Shaping a nanobody against holo-[acyl-carrier-protein] synthase

A glutamate sits on a helix of holo-[acyl-carrier-protein] synthase, a negative charge in a site rich in arginines, aromatic rings and aliphatic side chains. This enzyme is the target, and the binder is a nanobody.

Target sequence: MILGIGTDLIEIARIARSVERYGESFLHRVYTEEEIAYCQRKKKNAAESFAARFAAKEAGAKALGTGISRGVALTEFAVTREPSGRPVLQFHGRAAEIAKAMGIARVSLSLTHTKEMAMAVVIVEGE

Starting nanobody: QVQLQESGGGLVQAGGSLRLSCTTSGFTSISGILSWFRQAPGEEREFVGAITPFLESTDYADSVKGRFTISRDNAKNTFYLQMNSLKTEDTAVYYCAASRSFLAREPEEFDYWGQGTQVTVSS

Modelled complex:
């Protein structure tokens, strides 16, 4: 049973502008160390990878029906990869507590981008 | 459905203090920005300040810097504008606003607005 769905669309250039404005501390407030390492290995495609993950975190929050008002940090939505290379979304901390209270058993994530925009879709399901 | 509602406006003497509240509901962005604007009669809506919660960052217009402070209470879905050392020039209708774009600064970049609350500073 689908318990929630979230989508988000973000300008890729917004990540670069945010780093310029706030410095590298922006990355550490938004991304886990593993996410930073992964995105930076993409070299000239790093911005796209960062933007897709930003969209994934926002889409994840929307799928839980939570956001600013419930004290959830962006690092609590972590994008990792299965051995196959498929991206997956994990919830930590308060986001994990909310997901458990909702009875979420499965989380599905899809990422895509163009040259200018990144998009994420998150679906959360119960048993 | 996003709803913003201001409260706490009123009449205050110059040099005094006033605290405005904005209650938010339905705004689910975790990377958004919450802002205060004001509009005096015959003037354009003017940025007062903003809070970007996920960055733990506040920003203020030069005209209010050092006198006004924005804070937030997650538990109450409320953010505040503490106005100290008020001047007659601070007389305006104050609006709270929200945007999904945390880089927003201009009024047209904000998607959600409160109805406004009047602040009148008498000499």
């Amino acid at each position: 049973m689908i318990l929630g769905i979230g989508t988000d669309l973000i300008e890729i250039a917004r990540i670069a502008r945010s780093v310029e404005r706030y410095g590298e501390s922006f990355l550490h407030r938004v991304y886990t160390e593993e996410e930073i390492a992964y995105c930076q290995r993409k070299k000239k495609n790093a911005a796209e990878s960062f933007a897709a993950r930003f969209a994934a975190k926002e889409a994840g929050a929307k799928a839980l029906g939570t956001g600013i008002s419930r004290g959830v940090a962006l690092t609590e939505f972590a994008v990792t990869r299965e051995p196959s290379g498929r991206p997956v979304l994990q919830f930590h901390g308060r986001a994990a507590e909310i997901a458990k209270a909702m009875g979420i058993a499965r989380v599905s994530l899809s990422l895509t981008h163009t040259k200018e925009m990144a998009m994420a879709v998150v679906i959360v399901e119960g048993e | 459905q996003v709803q913003l509602q201001e409260s706490g406006g009123g009449l205050v003497q110059a040099g005094g203090s006033l605290r405005l509240s904005c209650t938010t509901s339905g705004f689910t962005s975790i990377s958004g920005i919450l802002s205060w604007f004001r509009q005096a009669p015959g003037e354009e809506r003017e940025f007062v300040g903003a809070i970007t919660p996920f960055l733990e960052s506040t920003d203020y217009a030069d005209s209010v810097k050092g006198r006004f402070t924005i804070s937030r209470d997650n538990a109450k879905n409320t953010f505040y504008l503490q106005m100290n050392s008020l001047k007659t020039e601070d007389t305006a209708v104050y609006y709270c606003a929200a945007s999904r774009s945390f880089l927003a600064r201009e009024p047209e970049e904000f998607d959600y607005w409160g109805q406004g609350t009047q602040v009148t500073v008498s000499s």

The glutamate is Glu58. Numbering runs sequentially along each chain and follows no antibody scheme. All structures here are computed, and each verdict on binding reflects a prediction of the interface rather than a measurement. Every round begins from the best design so far, initially the starting nanobody.

Q: Round 1 pairs S31L in the binder's CDR1 loop with E56D in CDR2. Ser31 lies against target Phe54 and hydrogen-bonds to Glu58, while Glu56 forms a salt bridge with target Arg29. What happens?

A: The variant is predicted to bind far worse and cannot be placed reliably on the target. Leucine is bulkier than serine and has no hydroxyl to offer Glu58, a plausible cause, though the substitutions are not separated here.

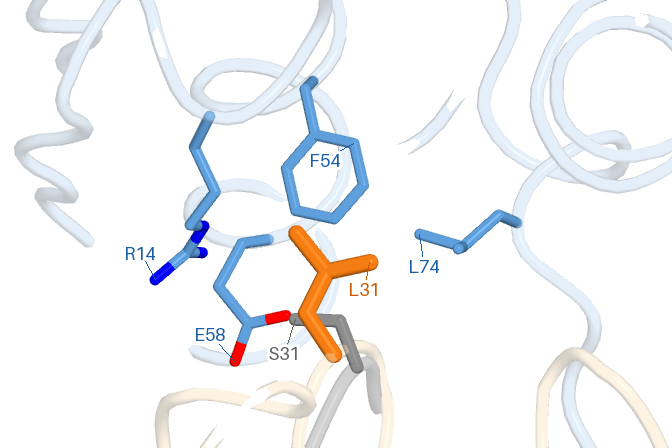
S31L laid onto the earlier pose, with the old side chain gray, the new one orange, and target Arg14, Phe54, Glu58 and Leu74 blue. Each close-up shows one of several predicted models, with close polar atoms joined by dashes; a bond that most other predictions lack is treated as absent in the text.

Q: Round 2 makes P53V in CDR2 and F102L in CDR3. Pro53 touches target Ile68, and Phe102 rests among target Arg14, Ser18, Phe26 and Phe54. How does the pair fare?

A: Predicted binding is far worse, with no dependable arrangement of the complex. Losing proline's rigidity, the broad aromatic ring, or both could be responsible.

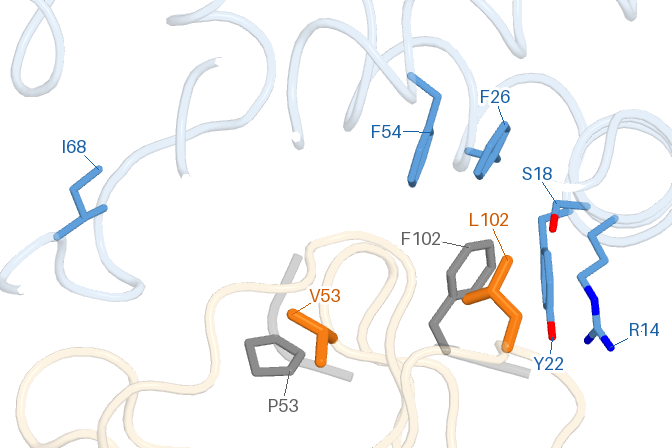
F102L and P53V with target Arg14, Ser18, Tyr22, Phe26, Phe54 and Ile68.

Q: Round 3 combines P53M with R105N in CDR3. Pro53 meets target Ile68, and Arg105 sits near the like charge of target Arg21. What follows?

A: This design is predicted to bind much worse, and its placement is uncertain. Any relief of repulsion is apparently outweighed. Both variants lacking Pro53 suffer, hinting that it shapes CDR2, but neither changes it alone.

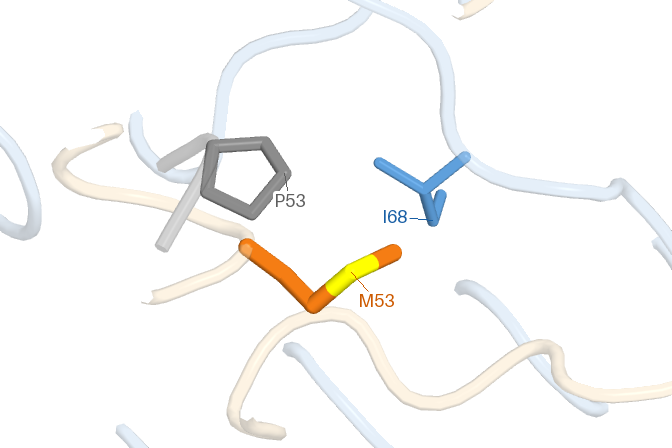
P53M beside target Ile68.

Q: Round 4 tries F110M in CDR3, where Phe110 has no consistent contact with the target. Does it matter?

A: Predicted binding is about the same. Methionine finds no lasting partner either, which probably explains the indifference, although binder Phe27 now leans on target Ile68. The substitution is not kept.

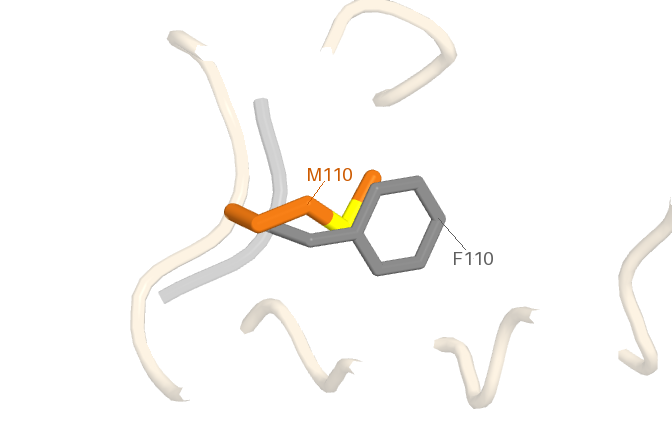
F110M, with no target residue near enough to draw.

Q: Round 5 brings S57R in CDR2 together with F102W. Ser57 grazes target Tyr22, while Phe102 contacts target Arg14, Ser18, Phe26 and Phe54. What do larger side chains do?

A: The nanobody is predicted to bind far worse, and its new contacts cannot be trusted. Tryptophan may be too large, or arginine unwelcome near the target's own arginines.

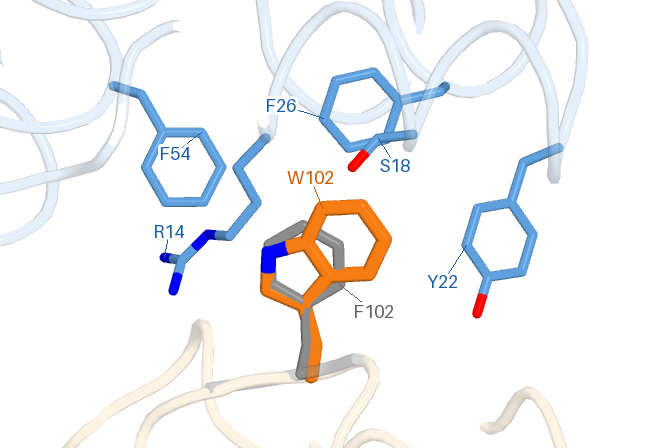
F102W laid onto the earlier pose, among target Arg14, Ser18, Tyr22, Phe26 and Phe54.

Q: Round 6 makes S31R alone, replacing the serine that hydrogen-bonds to target Glu58 with a positive residue. What is the effect?

A: Binding is predicted to be far worse, and no clear docking emerges. Opposite charges attract, but arginine probably cannot fit where serine lies between target Phe54 and Glu58.

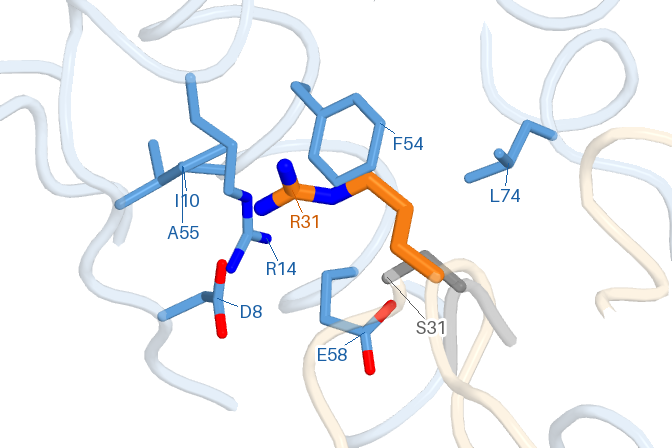
S31R laid onto the earlier pose, near target Asp8, Arg14, Phe54 and Glu58.

Q: Round 7 tries S31K, a slimmer positive side chain in place of the same partner of target Phe54 and Glu58. How does lysine do?

A: It too is predicted to bind far worse, without a settled position on the target. The likely requirement is a short polar group, which neither lysine, arginine nor leucine supplies.

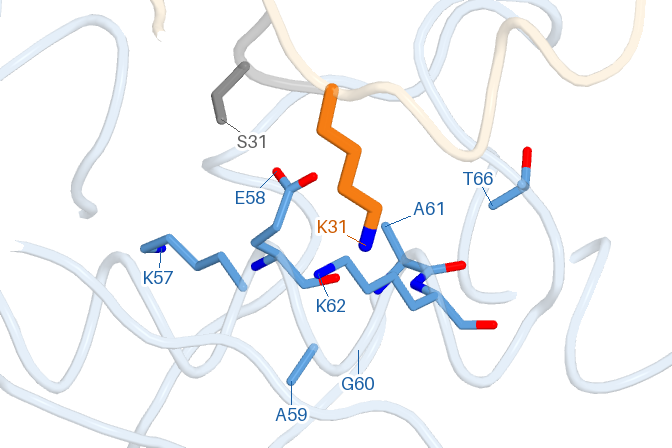
S31K laid onto the earlier pose, near target Lys57, Glu58, Ala61 and Lys62.

Q: Round 8 tests F102M by itself. How does methionine compare with the ring that meets target Arg14, Ser18, Phe26 and Phe54?

A: The variant is predicted to bind worse, and its geometry is unresolved. Together with the leucine and tryptophan variants, which carry second substitutions, this suggests that phenylalanine's size and flat shape matter beyond hydrophobicity.

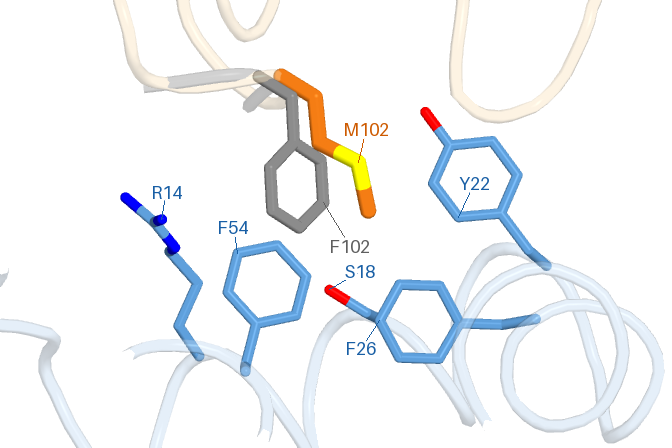
F102M laid onto the earlier pose, among target Arg14, Ser18, Tyr22, Phe26 and Phe54.

Q: Round 9 introduces F27R in CDR1, where Phe27 only brushes target Ile68. What is the result?

A: Modelled binding is far worse, with no reliable complex to inspect. So light a contact does not explain the loss; perhaps the ring helps organize CDR1.

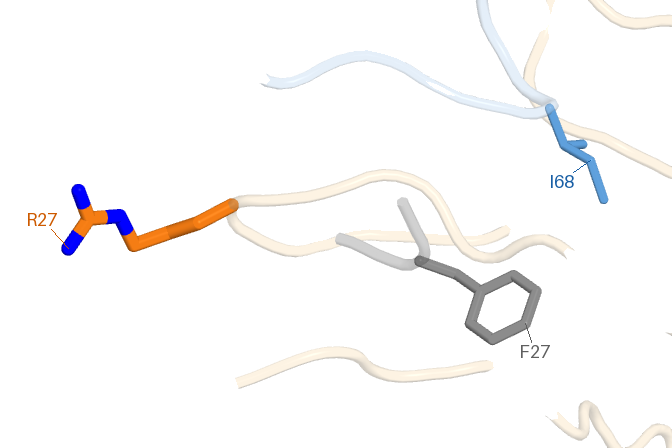
F27R laid onto the earlier pose, beside target Ile68.

Q: Round 10 joins E56D to R100Q in CDR3. Glu56 pairs with target Arg29, and Arg100 lies near the similarly positive target Lys62. Does the balance shift?

A: The design is predicted to bind about as well as before and is not kept. Asp56 preserves the salt bridge, and Gln100 hydrogen-bonds to target Asp8 and Lys62, without evident net benefit. The tolerance of E56D here points toward S31L as the trouble in round 1.

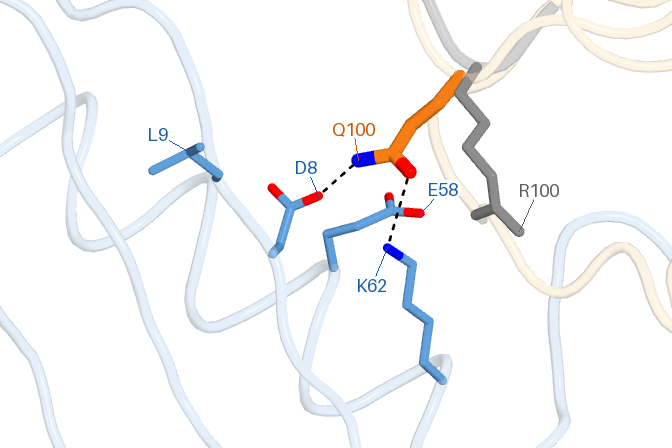
R100Q with target Asp8, Leu9, Glu58 and Lys62.

Q: Round 11 makes T28I in CDR1. Thr28 skims target Lys62 and the loop residues Thr66, Gly67 and Ile68. What changes?

A: This variant is predicted to bind far better and becomes the best design so far. Ile28 nestles against target Ile68, and their backbones share a hydrogen bond. Binder Phe27 gains contact with target Lys62, Gly65 and Thr66, while Arg100 no longer crowds target Lys62. The hydrophobic side chain seems to seat CDR1 along the target loop.

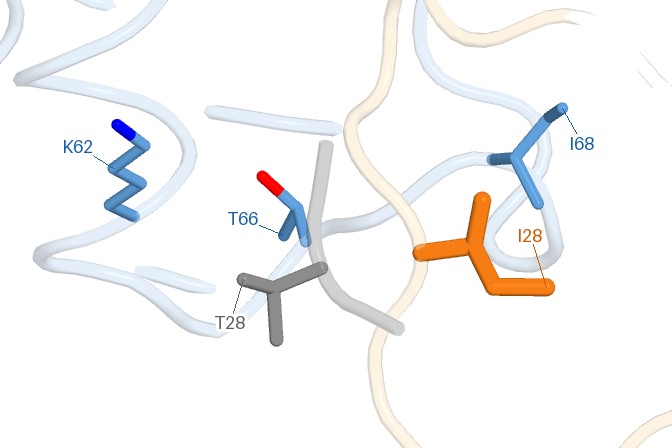
T28I with target Lys62, Thr66 and Ile68.

Q: Round 12 adds T52I in CDR2 and R100E. Thr52 lightly touches target Tyr22, and Arg100 now has no regular partner. How does this compare?

A: Predicted binding is better, and both substitutions carry forward. Ile52 presses on the Tyr22 ring, while Glu100 just reaches target Arg14. Binder Arg105 hydrogen-bonds to Tyr22, and framework Asn74 to the backbone of target Ser69, though Phe102 loses a backbone hydrogen bond to Tyr22. Covering the ring may help, as may reduced positive charge near an arginine-rich helix; the credit cannot be divided.

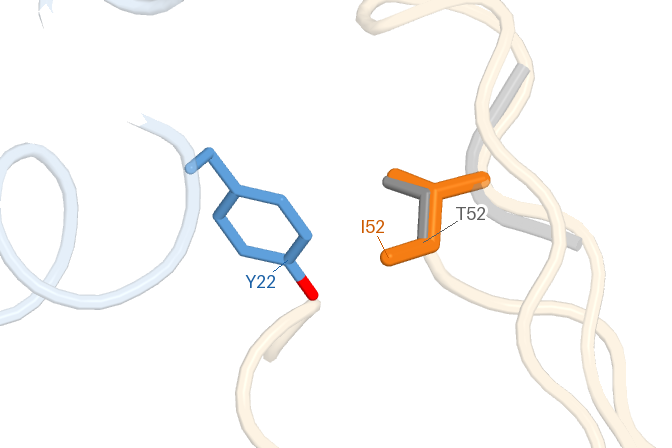
T52I beside target Tyr22.

Q: Round 13 tries S31H. Ser31 still touches target Phe54 and hydrogen-bonds to Glu58. What does a polar ring do there?

A: The design is predicted to bind far worse. His31 touches both residues but loses the hydrogen bond, and binder Asn74 parts from target Ser69. As with the other replacements, a larger residue apparently cannot reproduce serine's fit.

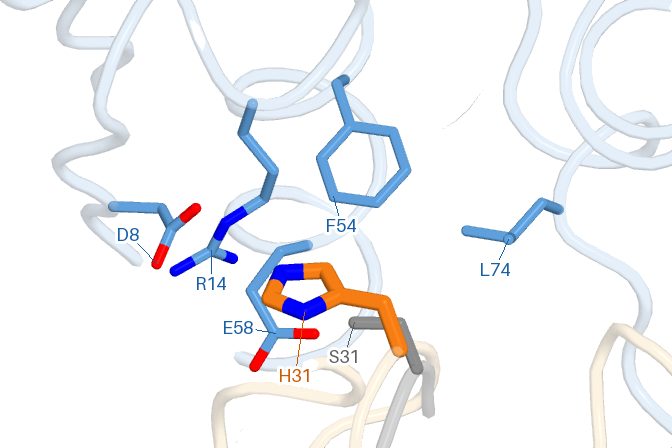
S31H with target Asp8, Arg14, Phe54, Glu58 and Leu74.

Q: Round 14 makes G32A in CDR1, where Gly32 has only glancing contact with target Ile68. What comes of an added methyl group?

A: The nanobody is predicted to bind better, so Ala32 stays. Its own contact remains marginal, but binder Phe27 reaches target Ala61 and framework Arg72 settles against Ile68, even as Glu100 nears the like charge of target Asp8. The benefit is probably indirect, perhaps through a less flexible CDR1.

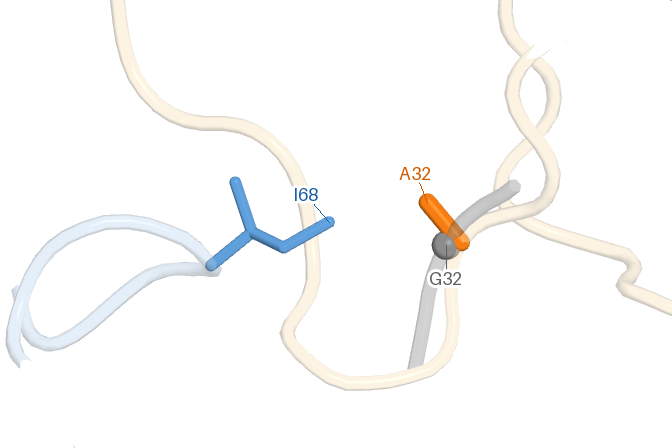
G32A beside target Ile68.

Q: Round 15 applies I28T, restoring threonine where Ile28 holds target Ile68 through side chain and backbone. What happens in this newer setting?

A: Binding is predicted to be far worse. Thr28 merely grazes target Lys62 and Gly67, and binder Phe27 leaves target Ala61, Lys62 and Gly65. The backbone bond to Ile68 passes to binder Ser29, suggesting that isoleucine sets how the loops align.

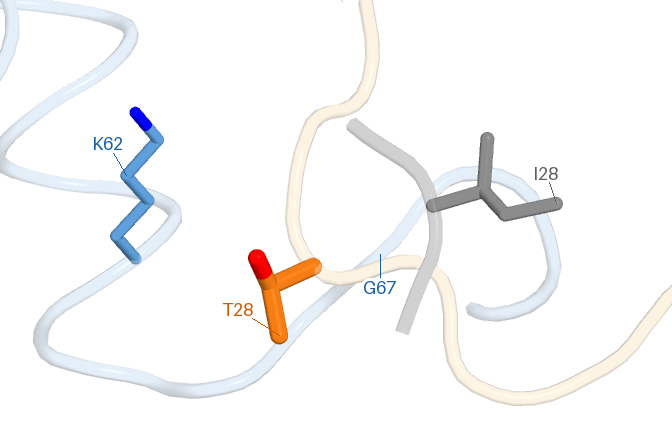
I28T, with the old binder laid onto the new pose, near target Lys62 and Gly67.

Q: Round 16 combines I52A and L55I in CDR2. Ile52 lies on target Tyr22, and Leu55 on target Tyr22 and Phe26. How does it turn out?

A: The pair is predicted to bind worse. Ala52 scarcely reaches Tyr22, whereas Ile55 keeps both aromatic partners and adds contact and a backbone hydrogen bond with target Arg29. Lost coverage of Tyr22 is the likelier cause, though neither substitution is tested alone.

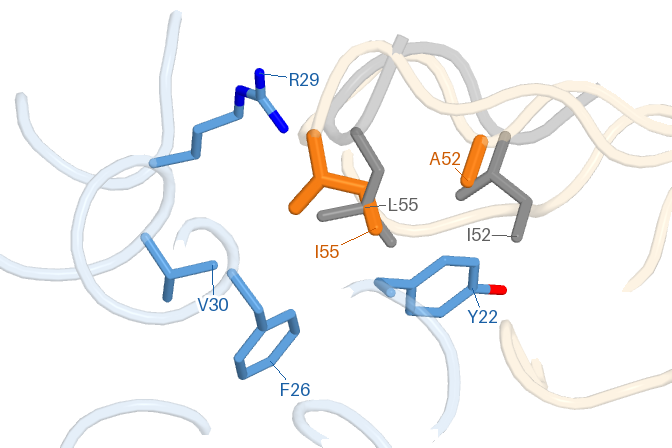
L55I and I52A with target Tyr22, Phe26, Arg29 and Val30.

Q: Round 17 makes F54S in CDR2. The binder's Phe54 sits against target Phe26, Val30 and Leu74. What does serine do here?

A: Predicted binding is far worse. Ser54 retains only Leu74, and new backbone hydrogen bonds elsewhere do not compensate. A small polar residue presumably leaves this hydrophobic patch poorly filled.

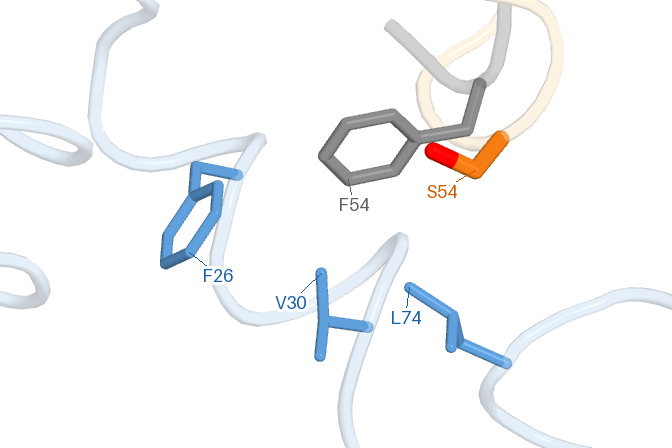
F54S with target Phe26, Val30 and Leu74.

The best design overall comes from round 14. It carries T28I, G32A, T52I and R100E, has a confidently modelled interface, and is predicted to bind far better than the start.

Final nanobody: QVQLQESGGGLVQAGGSLRLSCTTSGFISISAILSWFRQAPGEEREFVGAIIPFLESTDYADSVKGRFTISRDNAKNTFYLQMNSLKTEDTAVYYCAASESFLAREPEEFDYWGQGTQVTVSS

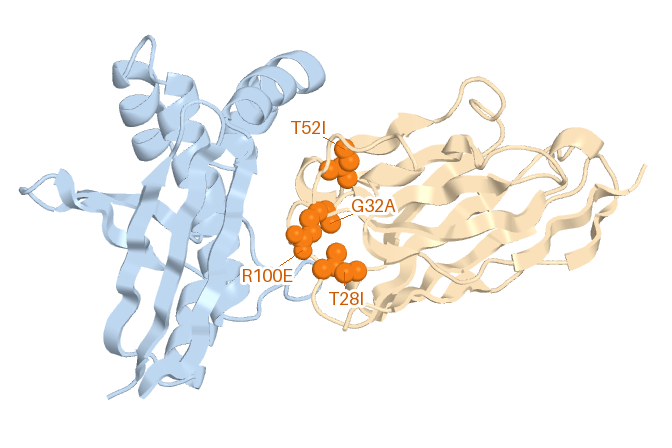
The final complex, with the target pale blue, the binder pale orange and the side chains that differ from the start as orange spheres.

The predictions favor a binder that offers small hydroxyl groups to target Glu58 and hydrophobic shapes to its surroundings. In CDR1, Ser29 and Ser31 supply the hydrogen bonds, Ile28 pairs with target Ile68, and Phe27 lies along the target from Ala61 to Gly67. Alanine is preferred to glycine at binder position 32.

In CDR2 and CDR3, they favor phenylalanine at 54 against target Phe26, Val30 and Leu74, and at 102 among target Arg14, Tyr22, Phe26 and Phe54. Support for binder Ile52 and Leu55 on target Tyr22, and for Pro53 and Glu100, is less direct because it comes from paired substitutions.

The predictions argue against bulk at binder position 31, arginine at 27, threonine at 28, serine at 54 and replacing the ring at 102. Extra hydrogen bonds or seemingly complementary charges do not by themselves improve predicted binding; a close fit appears to count for more.